# Reading a Nanobody Interface, Edit by Edit

The target is a group 1 truncated hemoglobin from Alteromonadales, and the binder is a nanobody.

Target sequence, numbered sequentially: MQWPALIVLVILLTACSTSTSSSSLYEQIGGSAGTEKLVDAFIQQIGNDELILPYFTDTNVRHFRQGFINHLCDTLDGPCRYEGDNMVQIHTGMRISEADFNRVVDLLINAMNEVGIPQRVQNQILARLTPLRGDIIYL

Starting nanobody sequence, also numbered sequentially: EVQLVESGGGQVETGGSLRLSCQASGSNVGFSNYAWFRQRPGKEREFVATISSSGSGTTYGSSVKGRFTISRDNAKSTVYLQMNSLKPEDTAVYYCYAFNLTDNSWGQGTQVTVSS

The two are predicted to dock like this:
Amino acid sequence: MQWPALIVLVILLTACSTSTSSSSLYEQIGGSAGTEKLVDAFIQQIGNDELILPYFTDTNVRHFRQGFINHLCDTLDGPCRYEGDNMVQIHTGMRISEADFNRVVDLLINAMNEVGIPQRVQNQILARLTPLRGDIIYL
Amino acid sequence: EVQLVESGGGQVETGGSLRLSCQASGSNVGFSNYAWFRQRPGKEREFVATISSSGSGTTYGSSVKGRFTISRDNAKSTVYLQMNSLKPEDTAVYYCYAFNLTDNSWGQGTQVTVSS
Repeated sequence: MQWPALIVLVILLTACSTSTSSSSLYEQIGGSAGTEKLVDAFIQQIGNDELILPYFTDTNVRHFRQGFINHLCDTLDGPCRYEGDNMVQIHTGMRISEADFNRVVDLLINAMNEVGIPQRVQNQILARLTPLRGDIIYL
Repeated sequence: EVQLVESGGGQVETGGSLRLSCQASGSNVGFSNYAWFRQRPGKEREFVATISSSGSGTTYGSSVKGRFTISRDNAKSTVYLQMNSLKPEDTAVYYCYAFNLTDNSWGQGTQVTVSS
């Protein structure tokens, strides 16, 4: 009589312990703190880049920093919702070339390396960002 | 916010040298990246050189590489641009620029004139 009750309890305990789901990309880069570190490293990469820095000389850096943190959080399945201008609205009139875009991607990769994001995770992040290319170049 | 004041501009003959200084003050001075930009007559402002907050990362525009050197003295909160082998096409207003995680700032500029 007590044997069936113990089996049910063990099953319930194992069911509870198996409810954990895989972490989002946002959690894999360290959540809020890790996203801020990545964005800060990316901003430093921009600040030292001959090709890309000229695009940012009249940018409100604090606004850009917060917007990109929110954008990454949303894009990487974090708890944020990006409600800023879409990529077309931001980049219209900037006339960003394919070479400029590729350079920005290189700067982001350098930032991901600097903050210690594993290559597998970097590739997944880039895959999430790749569809934005057409909303950015030659506008 | 960082405030920037350039100095050291003037007139110099072709082949000469000049050293520009940029005095930085305010908050985050030590944590800023600094750059020099210039605006030649009738042209848009263009990149000249940048130096990282640590002082170890430097980058130069292709037209000045090998002739110009950017440096910083953090104890004096000063950024320098050493300009050697000057050409008439280096005639411009030179601007100091600061960039960090919270803001960016421009100096008022200093005129450099390279005579033939």

Every structure and every binding outcome described here is computed by a model; none is a laboratory measurement.

## 1. Trial 1: Asp103→Gln

Asp103 sits in the binder's CDR3, where it makes only a light contact with the target's Val61. What happens when this acidic side chain becomes a neutral amide in Asp103→Gln?

Prediction: the edit ranks lower than the parent sequence, which stays unchanged. Gln103 keeps the same light touch on Val61, so the contacts don't explain the drop. Loss of the negative charge is one possible reason, but only an inference.

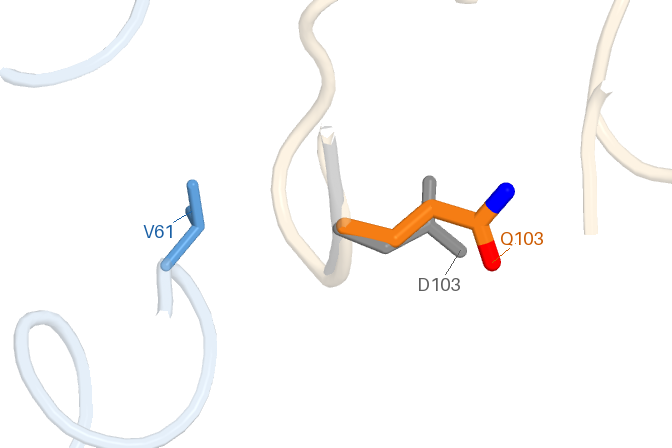
Close-up of Asp103→Gln, with the old side chain in gray, the new one in orange and the target's Val61 in blue. These views use one predicted model apiece and draw its polar contacts as dashes; some don't hold up in repeat predictions, and the text doesn't count them.

## 2. Trial 2: Asp103→Val + Asn104→Tyr

The parent sequence still has Asp103 grazing target Val61. Next to it in CDR3, the side chain of Asn104 hydrogen-bonds to the backbone of the target's Phe56, Thr57 and Thr59, and also rests against Val61. Can a greasy residue and a large aromatic one take over here?

Prediction: the pair ranks far lower, and the parent sequence is kept. The model no longer places the binder reliably, so there are no new contacts to read. Tyrosine is much bulkier than asparagine and lacks its amide, which may cost the hydrogen bonds, though the two edits cannot be separated.

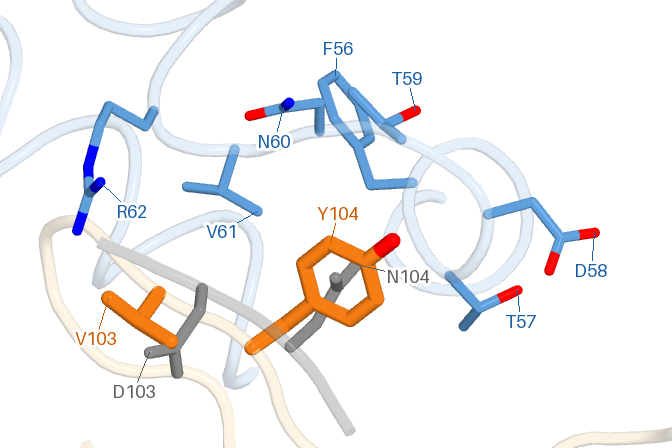
Close-up of Asn104→Tyr and Asp103→Val, with target residues Phe56, Thr57, Asp58, Thr59, Asn60, Val61 and Arg62 drawn.

## 3. Trial 3: Asn100→Gln

Asn100, in the middle of CDR3, lightly touches the target's Ile43 and Val61. Asn100→Gln keeps the amide but makes the side chain longer. Does the extra length matter?

Prediction: the edit ranks far lower than the parent sequence, which carries on as before. No trustworthy binding arrangement emerges. Since the chemical group is unchanged, the added length is the likeliest culprit, by inference.

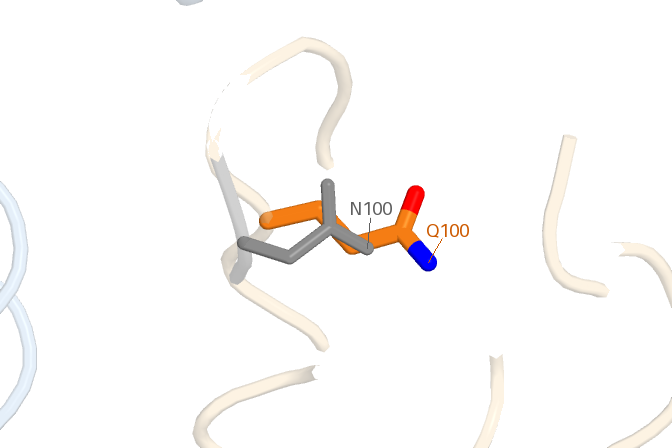
Close-up of Asn100→Gln; no target residue is close enough to be drawn.

## 4. Trial 4: Leu101→Tyr + Asp103→Arg

Leu101 in CDR3 packs against the target's Asp40 and Ile43, while Asp103 keeps its faint contact with Val61. How does the interface take a larger, more polar side chain at 101 together with a reversed charge at 103?

Prediction: predicted affinity is far lower, and neither edit enters the parent sequence. The binder's position becomes uncertain in the model, leaving no dependable contacts. Swapping a negative charge for a positive one may contribute, but the trial cannot divide the blame.

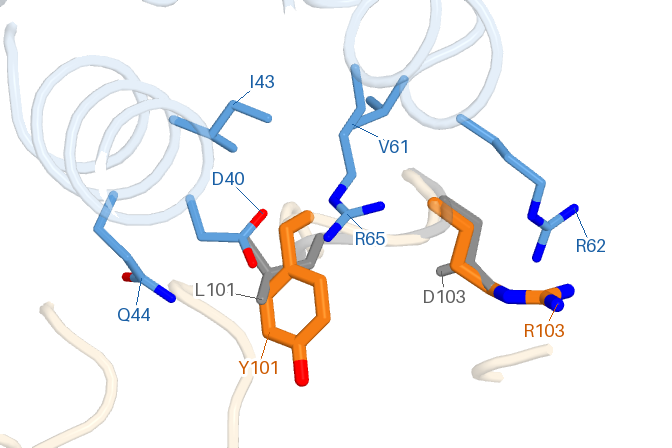
Close-up of Leu101→Tyr and Asp103→Arg, with target residues Asp40, Ile43, Gln44, Val61, Arg62 and Arg65 drawn.

## 5. Trial 5: Asp103→Gly + Asn104→Gly

This trial strips both side chains from neighboring CDR3 positions. Asp103 offers a light touch on target Val61; Asn104 supplies hydrogen bonds to the backbone of target Phe56, Thr57 and Thr59, plus packing on Val61. How much do those side chains matter?

Prediction: the double edit ranks lower, so the parent sequence holds. Both glycines only graze Val61, and the hydrogen bonds from 104 are gone. Elsewhere, binder Asn33 gains a side-chain hydrogen bond to the backbone of target Gln44 and packs on Gly47, while binder Phe99 reaches target Phe56. Glycine has no side chain to replace asparagine's polar group, a plausible reason for the net loss.

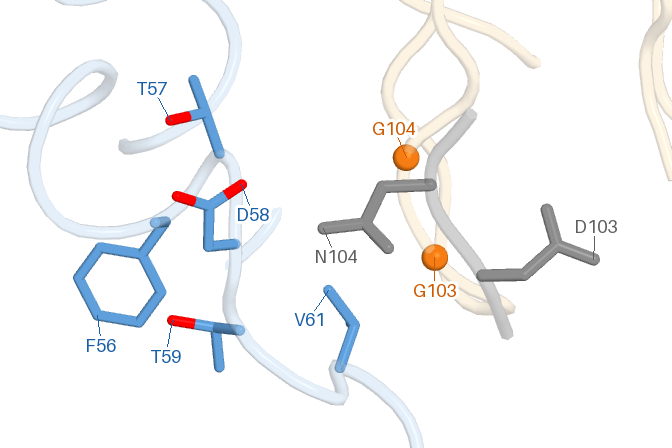
Close-up of Asn104→Gly and Asp103→Gly, with target residues Phe56, Thr57, Asp58, Thr59 and Val61 drawn.

## 6. Trial 6: Thr50→His + Tyr97→Leu

Thr50 in CDR2 hydrogen-bonds through its side chain to the backbone of target Gly47 and packs on Asn48. Tyr97 in CDR3 packs on target Leu53 and Thr57. Can a bigger ring at 50 and a plain aliphatic chain at 97 do these jobs?

Prediction: the combination ranks far lower, and the parent sequence remains in place. The modelled complex loses its definition, so neither new side chain has a contact worth quoting. Histidine is larger than threonine, and leucine lacks tyrosine's aromatic ring; either change could be responsible.

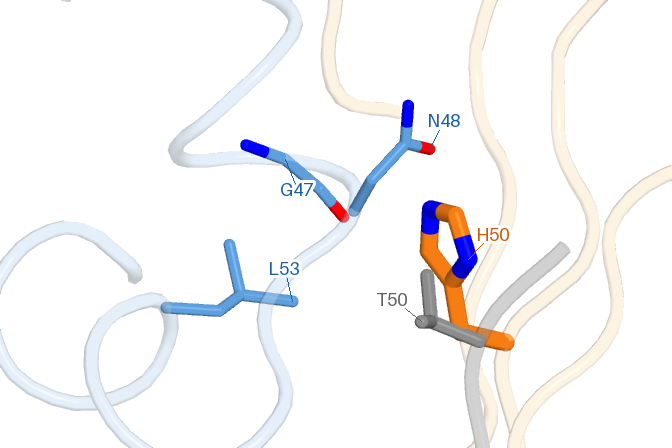
Close-up of Thr50→His, with target residues Gly47, Asn48 and Leu53 drawn.

## 7. Trial 7: Ala35→Trp + Leu101→Phe

Ala35 in CDR1 lightly touches target Leu53, and Leu101 packs on target Asp40 and Ile43. Do two larger aromatic side chains make a better interface?

Prediction: predicted affinity is lower, and the parent sequence is retained. Trp35 hydrogen-bonds to the backbone of target Gly47 and packs on Asp49, Glu50 and Leu53; Phe101 keeps the contacts of Leu101. Yet Asn33 loses its bond to the Gln44 side chain, Thr50 loses its bond to Gly47, and Phe37 leaves Pro54. Tryptophan's bulk may disturb these neighbors, though the edits are not tested apart.

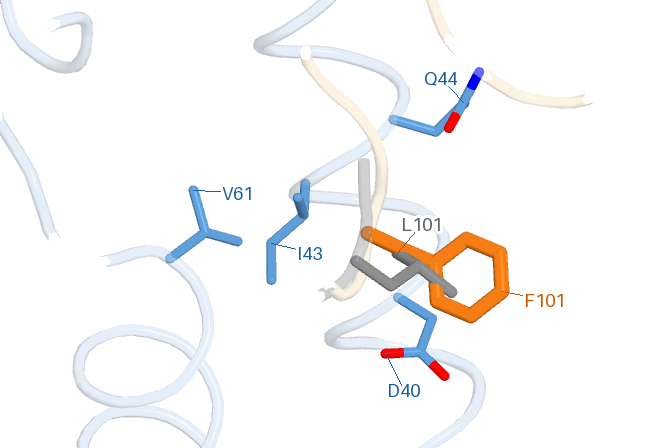
Close-up of Leu101→Phe, with target residues Asp40, Ile43, Gln44 and Val61 drawn.

## 8. Trial 8: Leu101→Pro + Thr102→Asp

Leu101 packs on target Asp40 and Ile43, and its neighbor Thr102 packs on target Arg62. What follows from placing a compact, rigid proline at 101 and an acid at 102?

Prediction: the pair ranks higher, and both edits join the parent sequence. Pro101 still packs on Asp40 and Ile43, while the backbone of Asp102 hydrogen-bonds to Arg62. Asn33 and Phe99 gain the same contacts as in trial 5, which ranks lower, so those gains alone are not a sufficient explanation. A negative charge near positive Arg62 may help, but credit belongs to the pair.

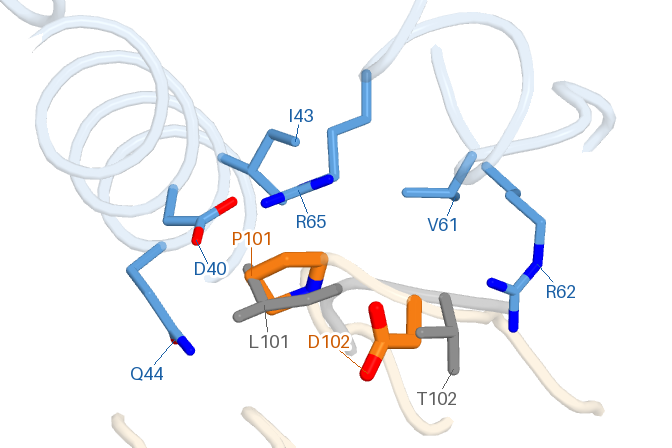
Close-up of Leu101→Pro and Thr102→Asp, with target residues Asp40, Ile43, Gln44, Val61, Arg62 and Arg65 drawn.

## 9. Trial 9: Phe99→Leu

In the updated parent sequence, Phe99 of CDR3 packs on target Ile43, Ile46, Gly47, Leu53, Phe56 and Val61. What if this broad aromatic residue becomes a smaller aliphatic one?

Prediction: Phe99→Leu ranks higher and is carried forward. Leu99 packs on only Ile43, Phe56 and Val61. Pro101 also leaves Ile43, and Trp106 loses a hydrogen bond to the backbone of Thr57. Leucine stays hydrophobic, which suits these greasy neighbors, but the contacts don't show why fewer of them should rank higher.

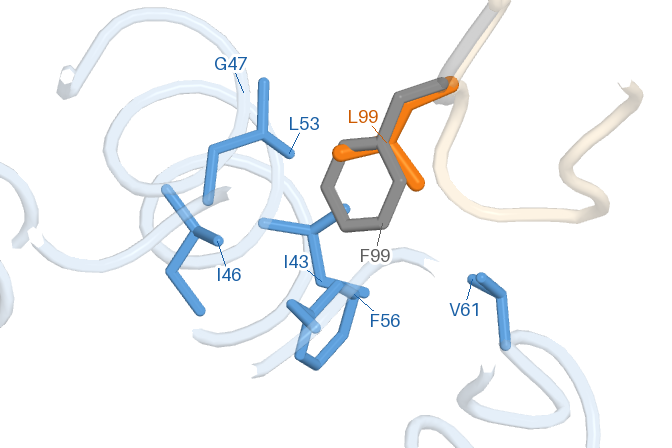
Close-up of Phe99→Leu, with target residues Ile43, Ile46, Gly47, Leu53, Phe56 and Val61 drawn.

## 10. Trial 10: Gly57→Ile

Gly57 in CDR2 sits at the edge of the contact, just brushing target Asn48. Does a sizable hydrophobic side chain find anything to hold here?

Prediction: the edit ranks about level with the parent sequence, which is not updated. Ile57 brushes Asn48 much as glycine does. A polar neighbor offers little to a greasy side chain, which may be why nothing shifts.

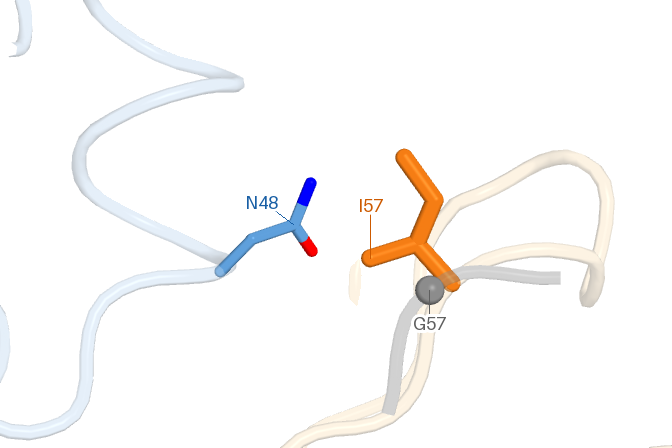
Close-up of Gly57→Ile, with the target's Asn48 drawn.

## 11. Trial 11: Asn100→Ser

Asn100 still lightly touches target Ile43 and Val61. Asn100→Ser makes the side chain shorter while keeping it polar. Is that tolerated?

Prediction: there is essentially no change in rank, and the parent sequence keeps Asn100. Ser100 makes the same slight contacts. Beside trial 3, this suggests that a small polar residue fits where a longer one does not, although the two trials start from different parents.

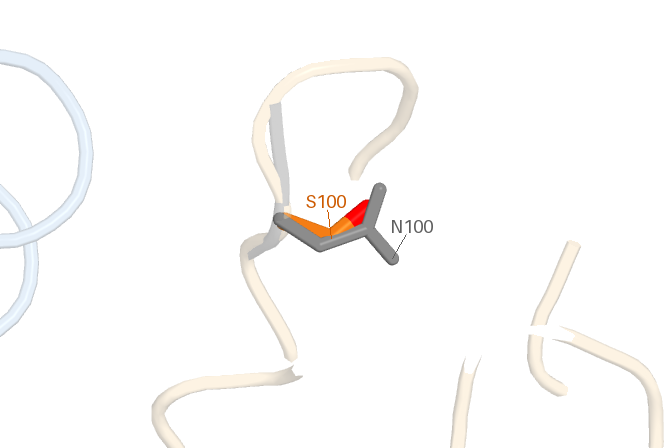
Close-up of Asn100→Ser; no target residue is close enough to be drawn.

## 12. Trial 12: Tyr97→Leu

Tyr97 packs on target Leu53 and Thr57. Here Tyr97→Leu is tried without a partner. Is leucine's hydrophobic character enough?

Prediction: the edit ranks far lower, and Tyr97 stays in the parent sequence. The model again fails to settle on a binding arrangement. Leucine is greasy but has neither an aromatic ring nor a hydroxyl, so one or both probably matter. This edit alone is damaging here; the share of Thr50→His in trial 6 remains unknown.

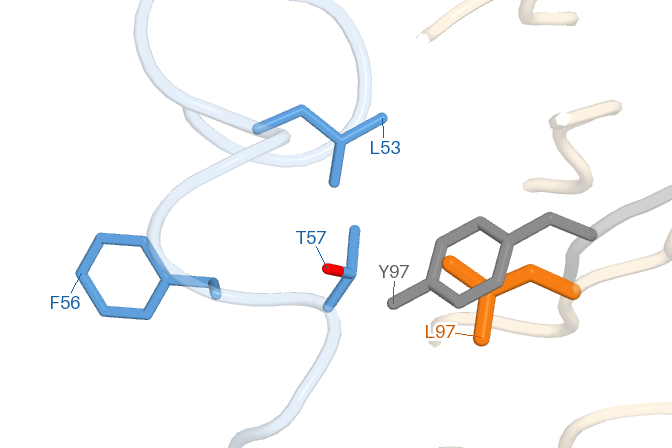
Close-up of Tyr97→Leu, with target residues Leu53, Phe56 and Thr57 drawn.

## 13. Trial 13: Leu99→Tyr + Pro101→Thr

Leu99 packs on target Ile43, Phe56 and Val61, and Pro101 packs on Asp40. Can these positions accept a large aromatic with a hydroxyl and a small polar residue?

Prediction: predicted affinity is far lower, and the parent sequence is untouched. No contacts can be read with confidence. Tyrosine's added size and polarity may sit poorly among hydrophobic target residues, but the loss of proline could matter as well.

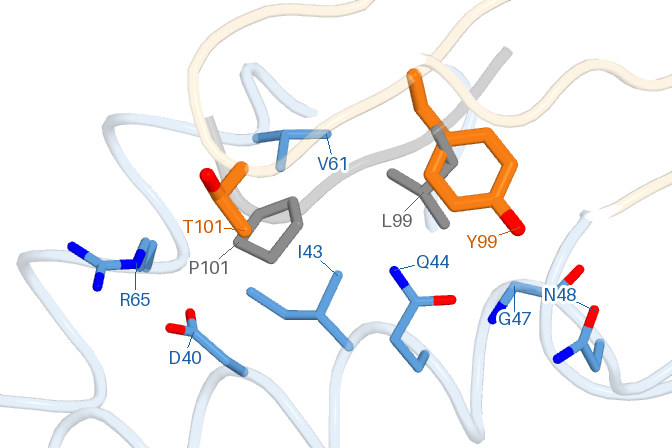
Close-up of Leu99→Tyr and Pro101→Thr, with target residues Asp40, Ile43, Gln44, Gly47, Asn48, Val61 and Arg65 drawn.

## 14. Trial 14: Ser53→Arg

Ser53 in CDR2 makes a marginal contact with target Gln44. Does a long, positively charged side chain gain from reaching further?

Prediction: the edit ranks level with the parent sequence, so Ser53 remains. Arg53 does pack on Gln44, but glutamine is neutral and offers no opposite charge, which may limit the benefit.

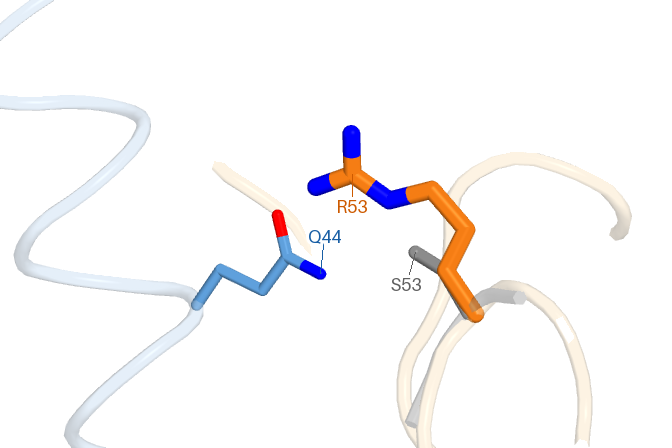
Close-up of Ser53→Arg, with the target's Gln44 drawn.

## 15. Trial 15: Ser32→Asp + Gly57→Ile

Ser32 in CDR1 has no steady contact with the target, and Gly57 only brushes target Asn48. Can the two positions add something together?

Prediction: the rank is about the same, and neither edit is adopted. Asp32 hydrogen-bonds to Gln44 and packs on it, while Ile57 now packs on Asn48. Asn33 gains a hydrogen bond to Asn48 but loses the one to the backbone of Gln44. That exchange may partly cancel the gains.

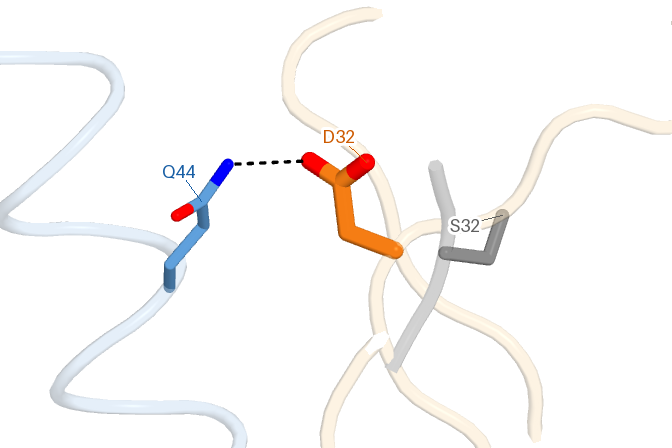
Close-up of Ser32→Asp, with the target's Gln44 drawn.

## The overall best

The best design is the parent sequence from trial 9: the start plus Leu101→Pro, Thr102→Asp and Phe99→Leu. It ranks far higher than the start, and its interface is modelled with confidence.

Final nanobody sequence: EVQLVESGGGQVETGGSLRLSCQASGSNVGFSNYAWFRQRPGKEREFVATISSSGSGTTYGSSVKGRFTISRDNAKSTVYLQMNSLKPEDTAVYYCYALNPDDNSWGQGTQVTVSS

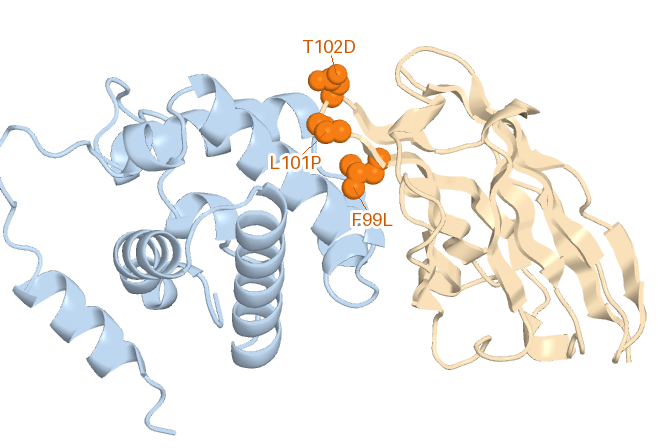
The whole final complex, with the target in pale blue, the binder in pale orange and the side chains that differ from the start as orange spheres.

## What this target wants from a binder

The predictions favor an aromatic tyrosine at 97, against target Leu53 and Thr57; leucine fails there even alone. At 99 they favor a medium-sized hydrophobic residue facing Ile43, Phe56 and Val61. Leucine outranks phenylalanine, while tyrosine fails in a paired trial.

Asn104 appears valuable for its side-chain hydrogen bonds to the target's backbone around Thr57 and Thr59, though both replacements are tested alongside changes at 103. Asp103 is best left acidic: glutamine alone ranks lower, and the other substitutions there do no better in pairs. At 100, a short polar side chain is favored over a longer one.

Proline at 101 with aspartate at 102 is favored as a pair. The final model does not list a contact between Asp102 and Arg62, so that explanation stays tentative.

In CDR1 and CDR2, Asn33 and Thr50 bond to the target around Gln44 and Gly47. Keeping them is reasonable, but neither is tested alone. Extra bulk at 35 is a risk, seen only in a pair. Positions 32, 53 and 57 tolerate the edits tried, yet new contacts there bring no predicted gain: a contact added at the edge is not necessarily a better binder.